Target, a DUF1653 domain-containing protein from Fusobacteriaceae (possibly a single domain of it): MKNLWRNKKNGKLYEVLSTAINATNKDDGVIMVLYTIDNRLFVREYNEFLVKFERSEFSSDIVEKLKSEI

Starting antibody Fv: VH: QVQLVQSGAEVKKPGASVKVSCKASGYTFTNQLLNWVRQAPGQGLEWIGWIDMGYDAYKYNEKFKGRVTMTRDTSISTAYMELSRLRSDDTAVYYCATWDNKKRTGNYYWGQGTLVTVSS VL: DIQMTQSPSSLSASVGDRVTITCKASQNIIFFLAWFQQKPGKAPKALIYSIPLLQSGVPSRFSGSGSGTDFTLTISSLQPEDFATYYCQQNEFGRWTFGQGTKLEIK

Structure prediction before any mutation:
């Protein structure tokens, strides 16, 4: 099941792929979120992601609804 | 450096409400989520939810949805957790806590805890 | 929801012992797991904020490892101040889930 999150500002649905540890000298040890839309990868600091995105309850419901409407 | 100082102990009767405060101090509040966690006597830790100190965002554990309200007053850097329709099994130490996702520290900060006792 | 199960629930050990505490998640974790120490009457204190990363100021005798569903906290040489209750904690995109705790007692 895809881990779908909606950007609160633009309304678009993104898939969260993973978290990662930032290894740059500036931000060594900072936890990042990796997410994607339209085959493009994005990265954002973990707490910022949680403020700006919301987990889509509709992503699971929408997918199941579409499957049931065959 | 973030410091979290909570309001004092409370004694309440069943059916009442309680509002616990948590005053945050430090140099960075942007994208900092303030969590509430409780621990009943002799029990483990139970997450209640979080509120964002910078923006109007929050998330509650569904177990408490409908009874919990988290608010903040940014002018005094204080977060609040209100729990209504109290029951005896709400007796616990209530903590505020935050995880500051920063370079090489990734520090967790916890308030000292607020004992809430619910008894008839 | 992901559930976290710690093993053992309690153990007795002597100063100088090597101690391992296990935490098992009910499903694969694609993000991070933390470890906390708590002494009676005190707030929890983070030891590892994301495996394998130690919280600043934590002695190097503490280490965390694991991935997927199986995680460990190891204390390489137990000290008198290490007798406490230990919790694993998962941060599932803002939702905190704790293990039930492991009480470490002096033998």

The site included a helical stretch of the target from Y46 to K52, strand residues such as W5, V16, T19, I31 and R55, and the loop from N25 to D28. Numbering runs sequentially along each chain, without an antibody scheme. Nothing here was measured: all structures and effects were predicted. Each mutant was made from, and compared with, the best design so far, called the incumbent.

## Mutant 1

The mutant with heavy N to Y at position 31 and heavy K to P at position 103 behaved as an improved binder in the prediction and became the incumbent. Heavy N31 had rested against target N47 and E48. The longer tyrosine also reached V51 and K52, hydrogen bonding to the latter. Heavy P103 lay against target D27 and V30, while heavy R104 took over the lysine's bond to the target N25 backbone. Wider helix coverage or a stiffer loop could have explained the gain.

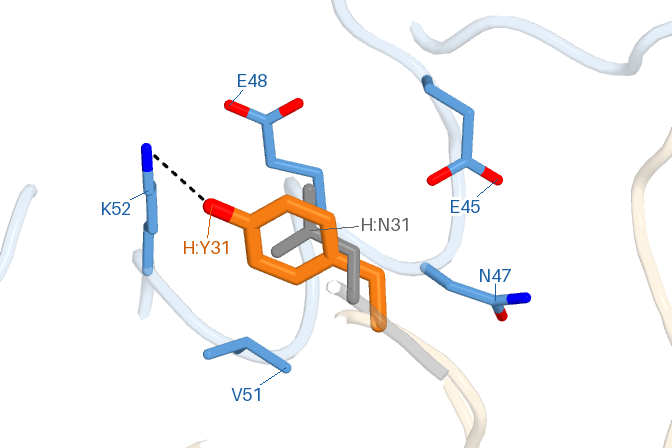
Heavy N to Y at position 31 near target N47, E48, V51 and K52, with the old side chain gray, the new one orange and target residues blue. These views use one predicted model apiece and draw its polar contacts as dashes; the text goes by what most predictions agree on, which may be fewer bonds.

## Mutant 2

The binder was changed by heavy L to Y at position 33 and light E to Q at position 92, and predicted binding was impaired. Heavy L33 had fitted against target N47 and L50, while light E92 only grazed target Y46 and R55. The mutant could not be placed reliably, so crowding by the ring and loss of the negative charge remained conjectures.

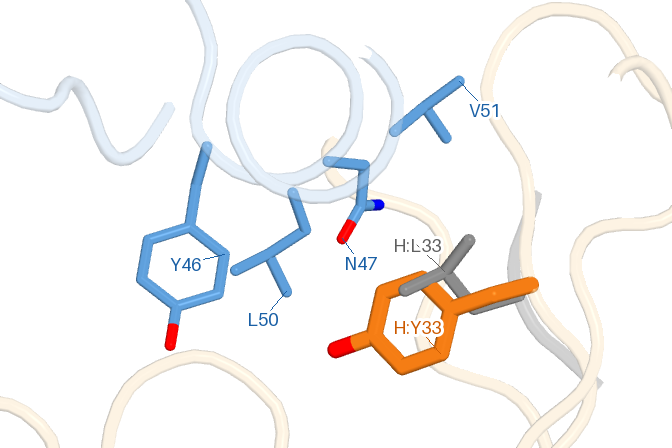
Heavy L to Y at position 33, with target Y46, N47, L50 and V51.

## Mutant 3

With heavy W to A at position 99 and heavy N to M at position 101, the binder was expected to hold the target far more loosely. Heavy W99 had covered target I31 and Y46, and heavy N101 had hydrogen bonded to target E45 and the I31 backbone. No dependable pose emerged, but alanine lacks the broad ring and methionine cannot reproduce the amide's bonds.

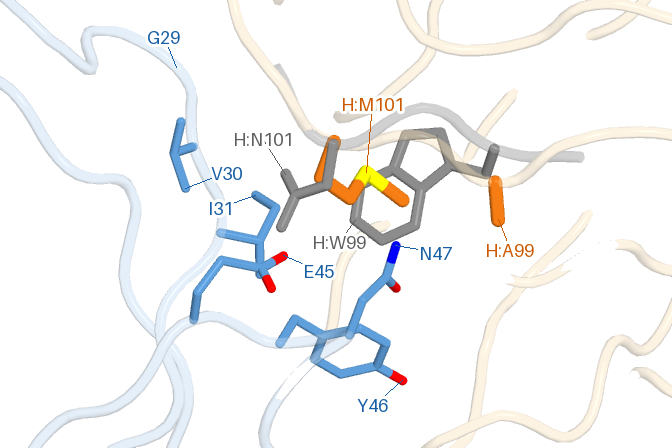
Heavy W to A at position 99 and N to M at position 101, with target I31, E45 and Y46.

## Mutant 4

Combining heavy L to F at position 33 with light F to Y at position 32 gave a severely compromised binder in the model. The old residues had touched target N47 and L50, and target I31 and Y46, respectively. Both replacements added bulk, but the pose was too uncertain to show whether either caused crowding.

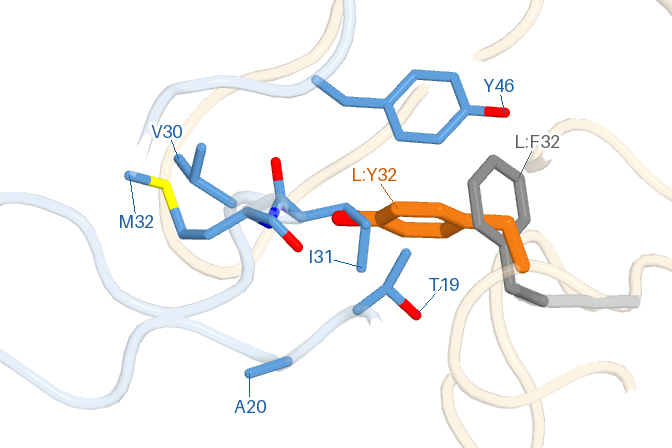
Light F to Y at position 32, overlaid on the earlier design's pose, with target T19, I31 and Y46.

## Mutant 5

Next came light F to L at position 32 and light F to L at position 93. Computed binding was enhanced, and this became the incumbent. Light L32 kept target I31 and Y46 and added T19. Light L93 kept target W5, V16 and the backbone hydrogen bond to Y46, and traded packing against V33 for Y46. Flexible, branched side chains may have fitted this largely hydrophobic surface better than flat rings.

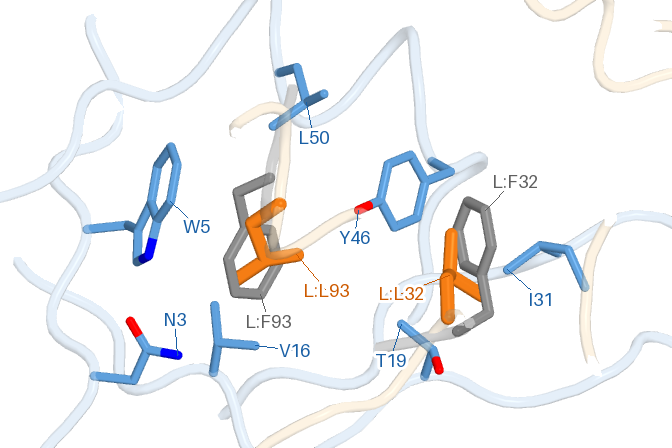
Light F to L at positions 32 and 93, with target W5, V16, T19, I31 and Y46.

## Mutant 6

With heavy T to D at position 30, light N to D at position 91 and light E to D at position 92, the binder was predicted to bind more tightly, and all three edits were carried forward. Heavy position 30 had no lasting target contact before or after. Light D91 still packed against and hydrogen bonded to target Y46, though its backbone bond disappeared. Light D92 kept the salt bridge to target R55 and added a backbone hydrogen bond to it. The shorter acid may have suited that arginine, but no edit was isolated.

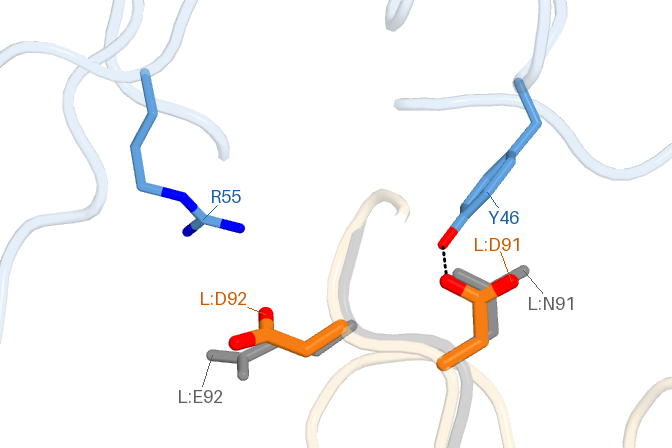
Light N to D at position 91 and E to D at position 92, with target Y46 and R55.

## Mutant 7

The mutant carrying heavy L to F at position 33 and light D to W at position 92 was modelled as a much poorer binder. Heavy F33 added target V51 to its contacts, but uncharged light W92 lost both bonds to target R55 and merely brushed the surface. Heavy W99 also lost its backbone bond to target N47. Extra hydrophobic bulk apparently did not repay the missing polar interactions.

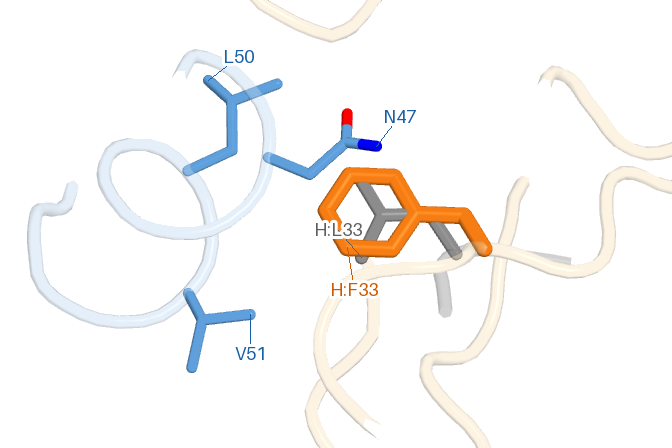
Heavy L to F at position 33, with target N47, L50 and V51.

## Mutant 8

After heavy R to G at position 104 and heavy T to P at position 105, predicted binding declined. Heavy G104 preserved the backbone hydrogen bond with target D28, and heavy position 105 stayed clear of the target. The contacts did not explain the loss, although glycine and proline both alter the shapes a loop prefers.

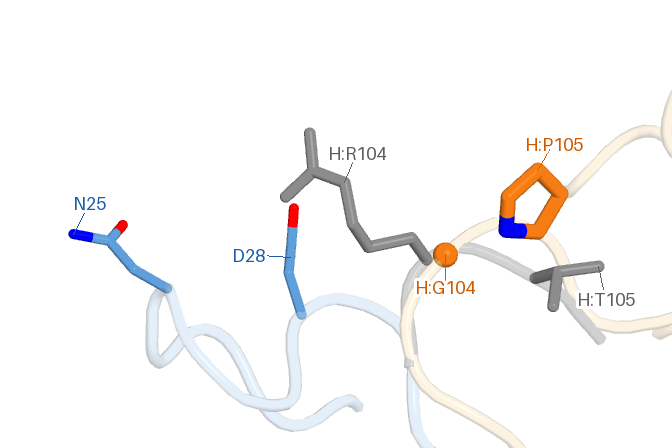
Heavy R to G at position 104 and T to P at position 105, with target N25 and D28.

## Mutant 9

With heavy L to F at position 33, heavy Y to W at position 55 and light L to Y at position 32, expected binding was far looser. Heavy F33 again reached target V51, but heavy positions 55 and 57 lost that residue, and heavy W50 left target L50. Light Y32 kept target Y46 while losing T19 and I31. The larger rings may have kept neighboring residues from settling.

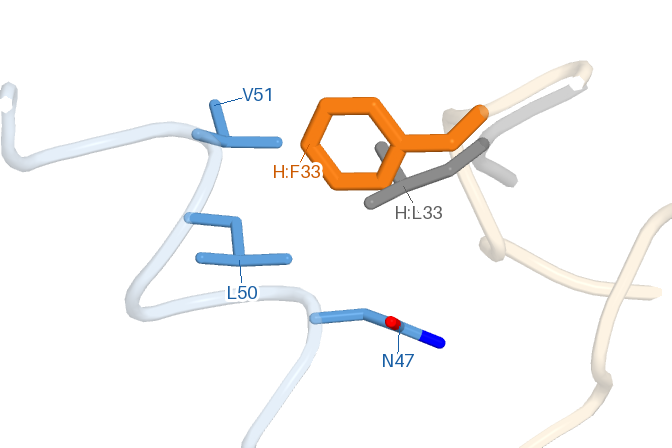
Heavy L to F at position 33, beside target N47, L50 and V51.

## Mutant 10

Heavy K to W at position 102 with light L to H at position 32 yielded a greatly weakened binder in the prediction. Heavy W102 packed against target D27 and V30, where lysine had scarcely reached V30. Light H32, however, lost target T19 and I31, keeping only Y46. A polar ring was plausibly a poor substitute for leucine there.

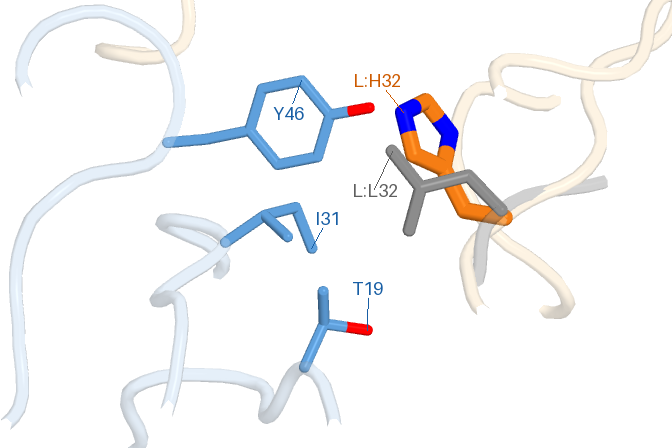
Light L to H at position 32, with target T19, I31 and Y46.

## Mutant 11

The edits were heavy L to I at position 34 and heavy G to E at position 54. They had essentially no net effect on computed binding, and the incumbent stayed. Neither position steadily touched the target before or after. Light F31 gained a backbone hydrogen bond to target T19, without evident benefit.

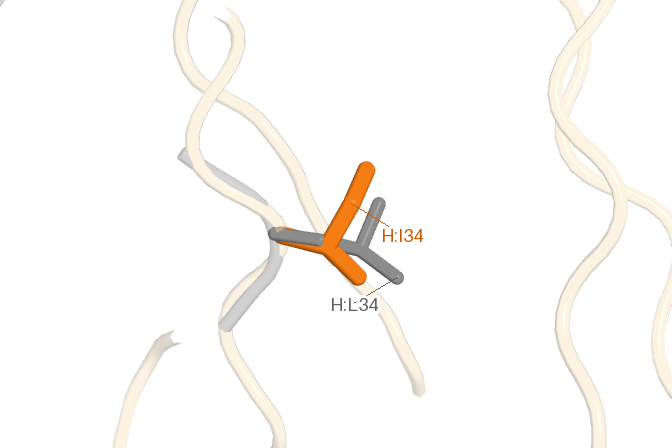
Heavy L to I at position 34, with no target residue close enough to draw.

## Mutant 12

With heavy L to I at position 33, light F to M at position 31 and light G to S at position 94, modelled binding loosened. Heavy I33 exchanged target N47 for V51. Light M31 gained a backbone bond to target T19 but lost the ring's contacts with N3 and V16. Light S94, like glycine, hardly met the target, yet nearby light D92 lost both bonds to target R55. Any of these losses could have contributed.

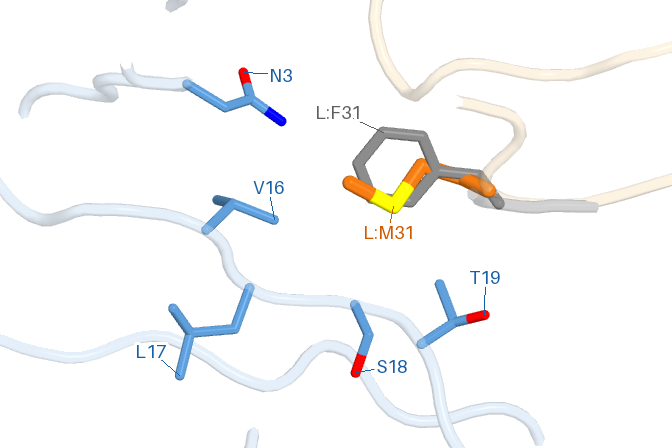
Light F to M at position 31, with target N3, V16, S18 and T19.

## Mutant 13

The mutant with heavy Y to F at position 31, heavy D to I at position 52 and light F to V at position 31 was predicted to be a weaker binder. Heavy F31 kept its packing but, lacking a hydroxyl, lost the hydrogen bond to target K52. Heavy I52 touched target V51 just as aspartate had. Light V31, probably too short, no longer reached target N3, V16, S18 or T19.

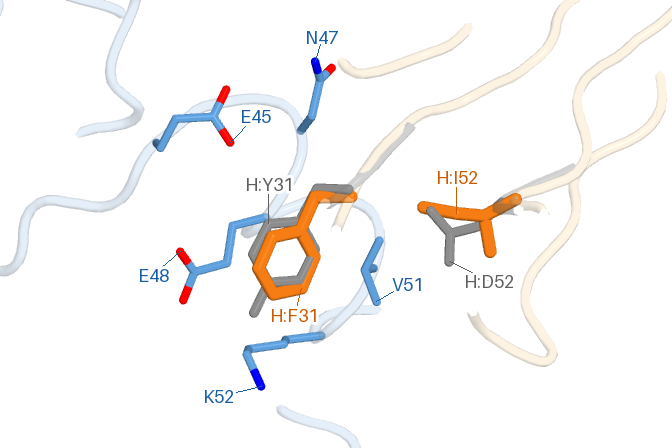
Heavy Y to F at position 31 and D to I at position 52, with target E48, V51 and K52.

## Mutant 14

The changes were heavy N to L at position 101, heavy P to G at position 103 and light Y to H at position 49. Expected binding suffered. Heavy L101 packed against target I31, Y46 and N47 but gave up the bonds to E45 and the I31 backbone. Heavy G103 lost proline's packing, and light H49 lost target I31 and the bond to the G29 backbone. Together, the edits seemed to undo the polar anchoring around target I31.

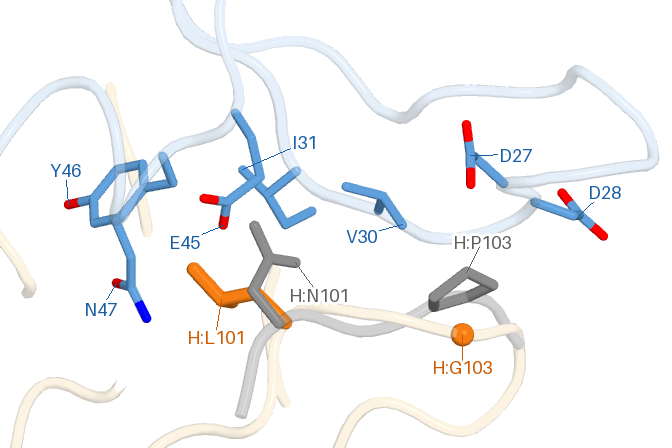
Heavy N to L at position 101 and P to G at position 103, with target D27, V30, I31 and E45.

## Mutant 15

With heavy Y to N at position 31 and heavy L to Y at position 33, the predicted hold on the target was much weaker. Heavy Y33 matched leucine's contacts, but heavy N31 made no stable ones, and heavy W50 and A57 lost target L50 and V51. Since asparagine had reached the helix in the starting design, the ring at heavy position 33 may have hindered its approach.

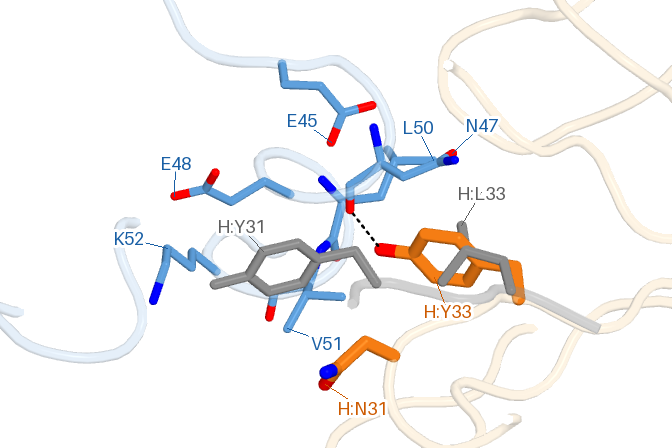
Heavy Y to N at position 31 and L to Y at position 33, with target N47, L50, V51 and K52.

## Mutant 16

Heavy Y to I at position 31, light L to I at position 32 and light L to R at position 93 produced a far poorer binder in the model. Heavy I31 retained only target E48, and light I32 lost target T19. Light R93 hydrogen bonded to target N3 but left V16 and Y46. It and heavy K59 both lay near target R55, suggesting repulsion, and the light D92 salt bridge vanished.

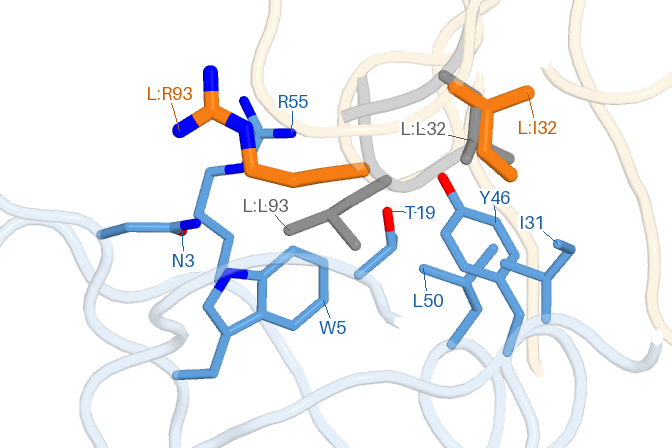
Light L to R at position 93 and L to I at position 32, with target W5, T19, Y46 and R55.

## The resulting design

Mutant 6, which included the edits of mutants 1 and 5, was the best overall. Its predicted binding far exceeded that of the start, with moderate confidence in the interface.

Final sequence: VH: QVQLVQSGAEVKKPGASVKVSCKASGYTFDYQLLNWVRQAPGQGLEWIGWIDMGYDAYKYNEKFKGRVTMTRDTSISTAYMELSRLRSDDTAVYYCATWDNKPRTGNYYWGQGTLVTVSS VL: DIQMTQSPSSLSASVGDRVTITCKASQNIIFLLAWFQQKPGKAPKALIYSIPLLQSGVPSRFSGSGSGTDFTLTISSLQPEDFATYYCQQDDLGRWTFGQGTKLEIK

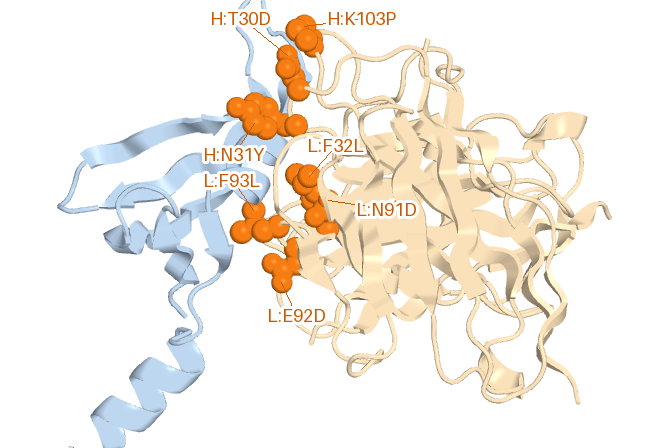
The final complex, with the target pale blue, the binder pale orange and side chains differing from the start as orange spheres.

## What the predictions favored

Because edits always came in groups, these preferences were inferred. Along the target helix, the predictions favored heavy Y31, with a ring for packing and a hydroxyl for target K52, and a modest leucine at heavy position 33. Around target I31 and Y46, they favored the broad heavy W99, light L32 and light D91, with heavy N101 and light Y49 supplying hydrogen bonds to the target backbone. Heavy P103 suited target D27 and V30. Light F31 and L93 provided hydrophobic cover for the strands, and light D92 offered a short acid to target R55.

The predictions argued against rings at heavy position 33, polar rings at light position 32, nonpolar replacements for heavy N101, and losing the acid or adding positive charge beside target R55.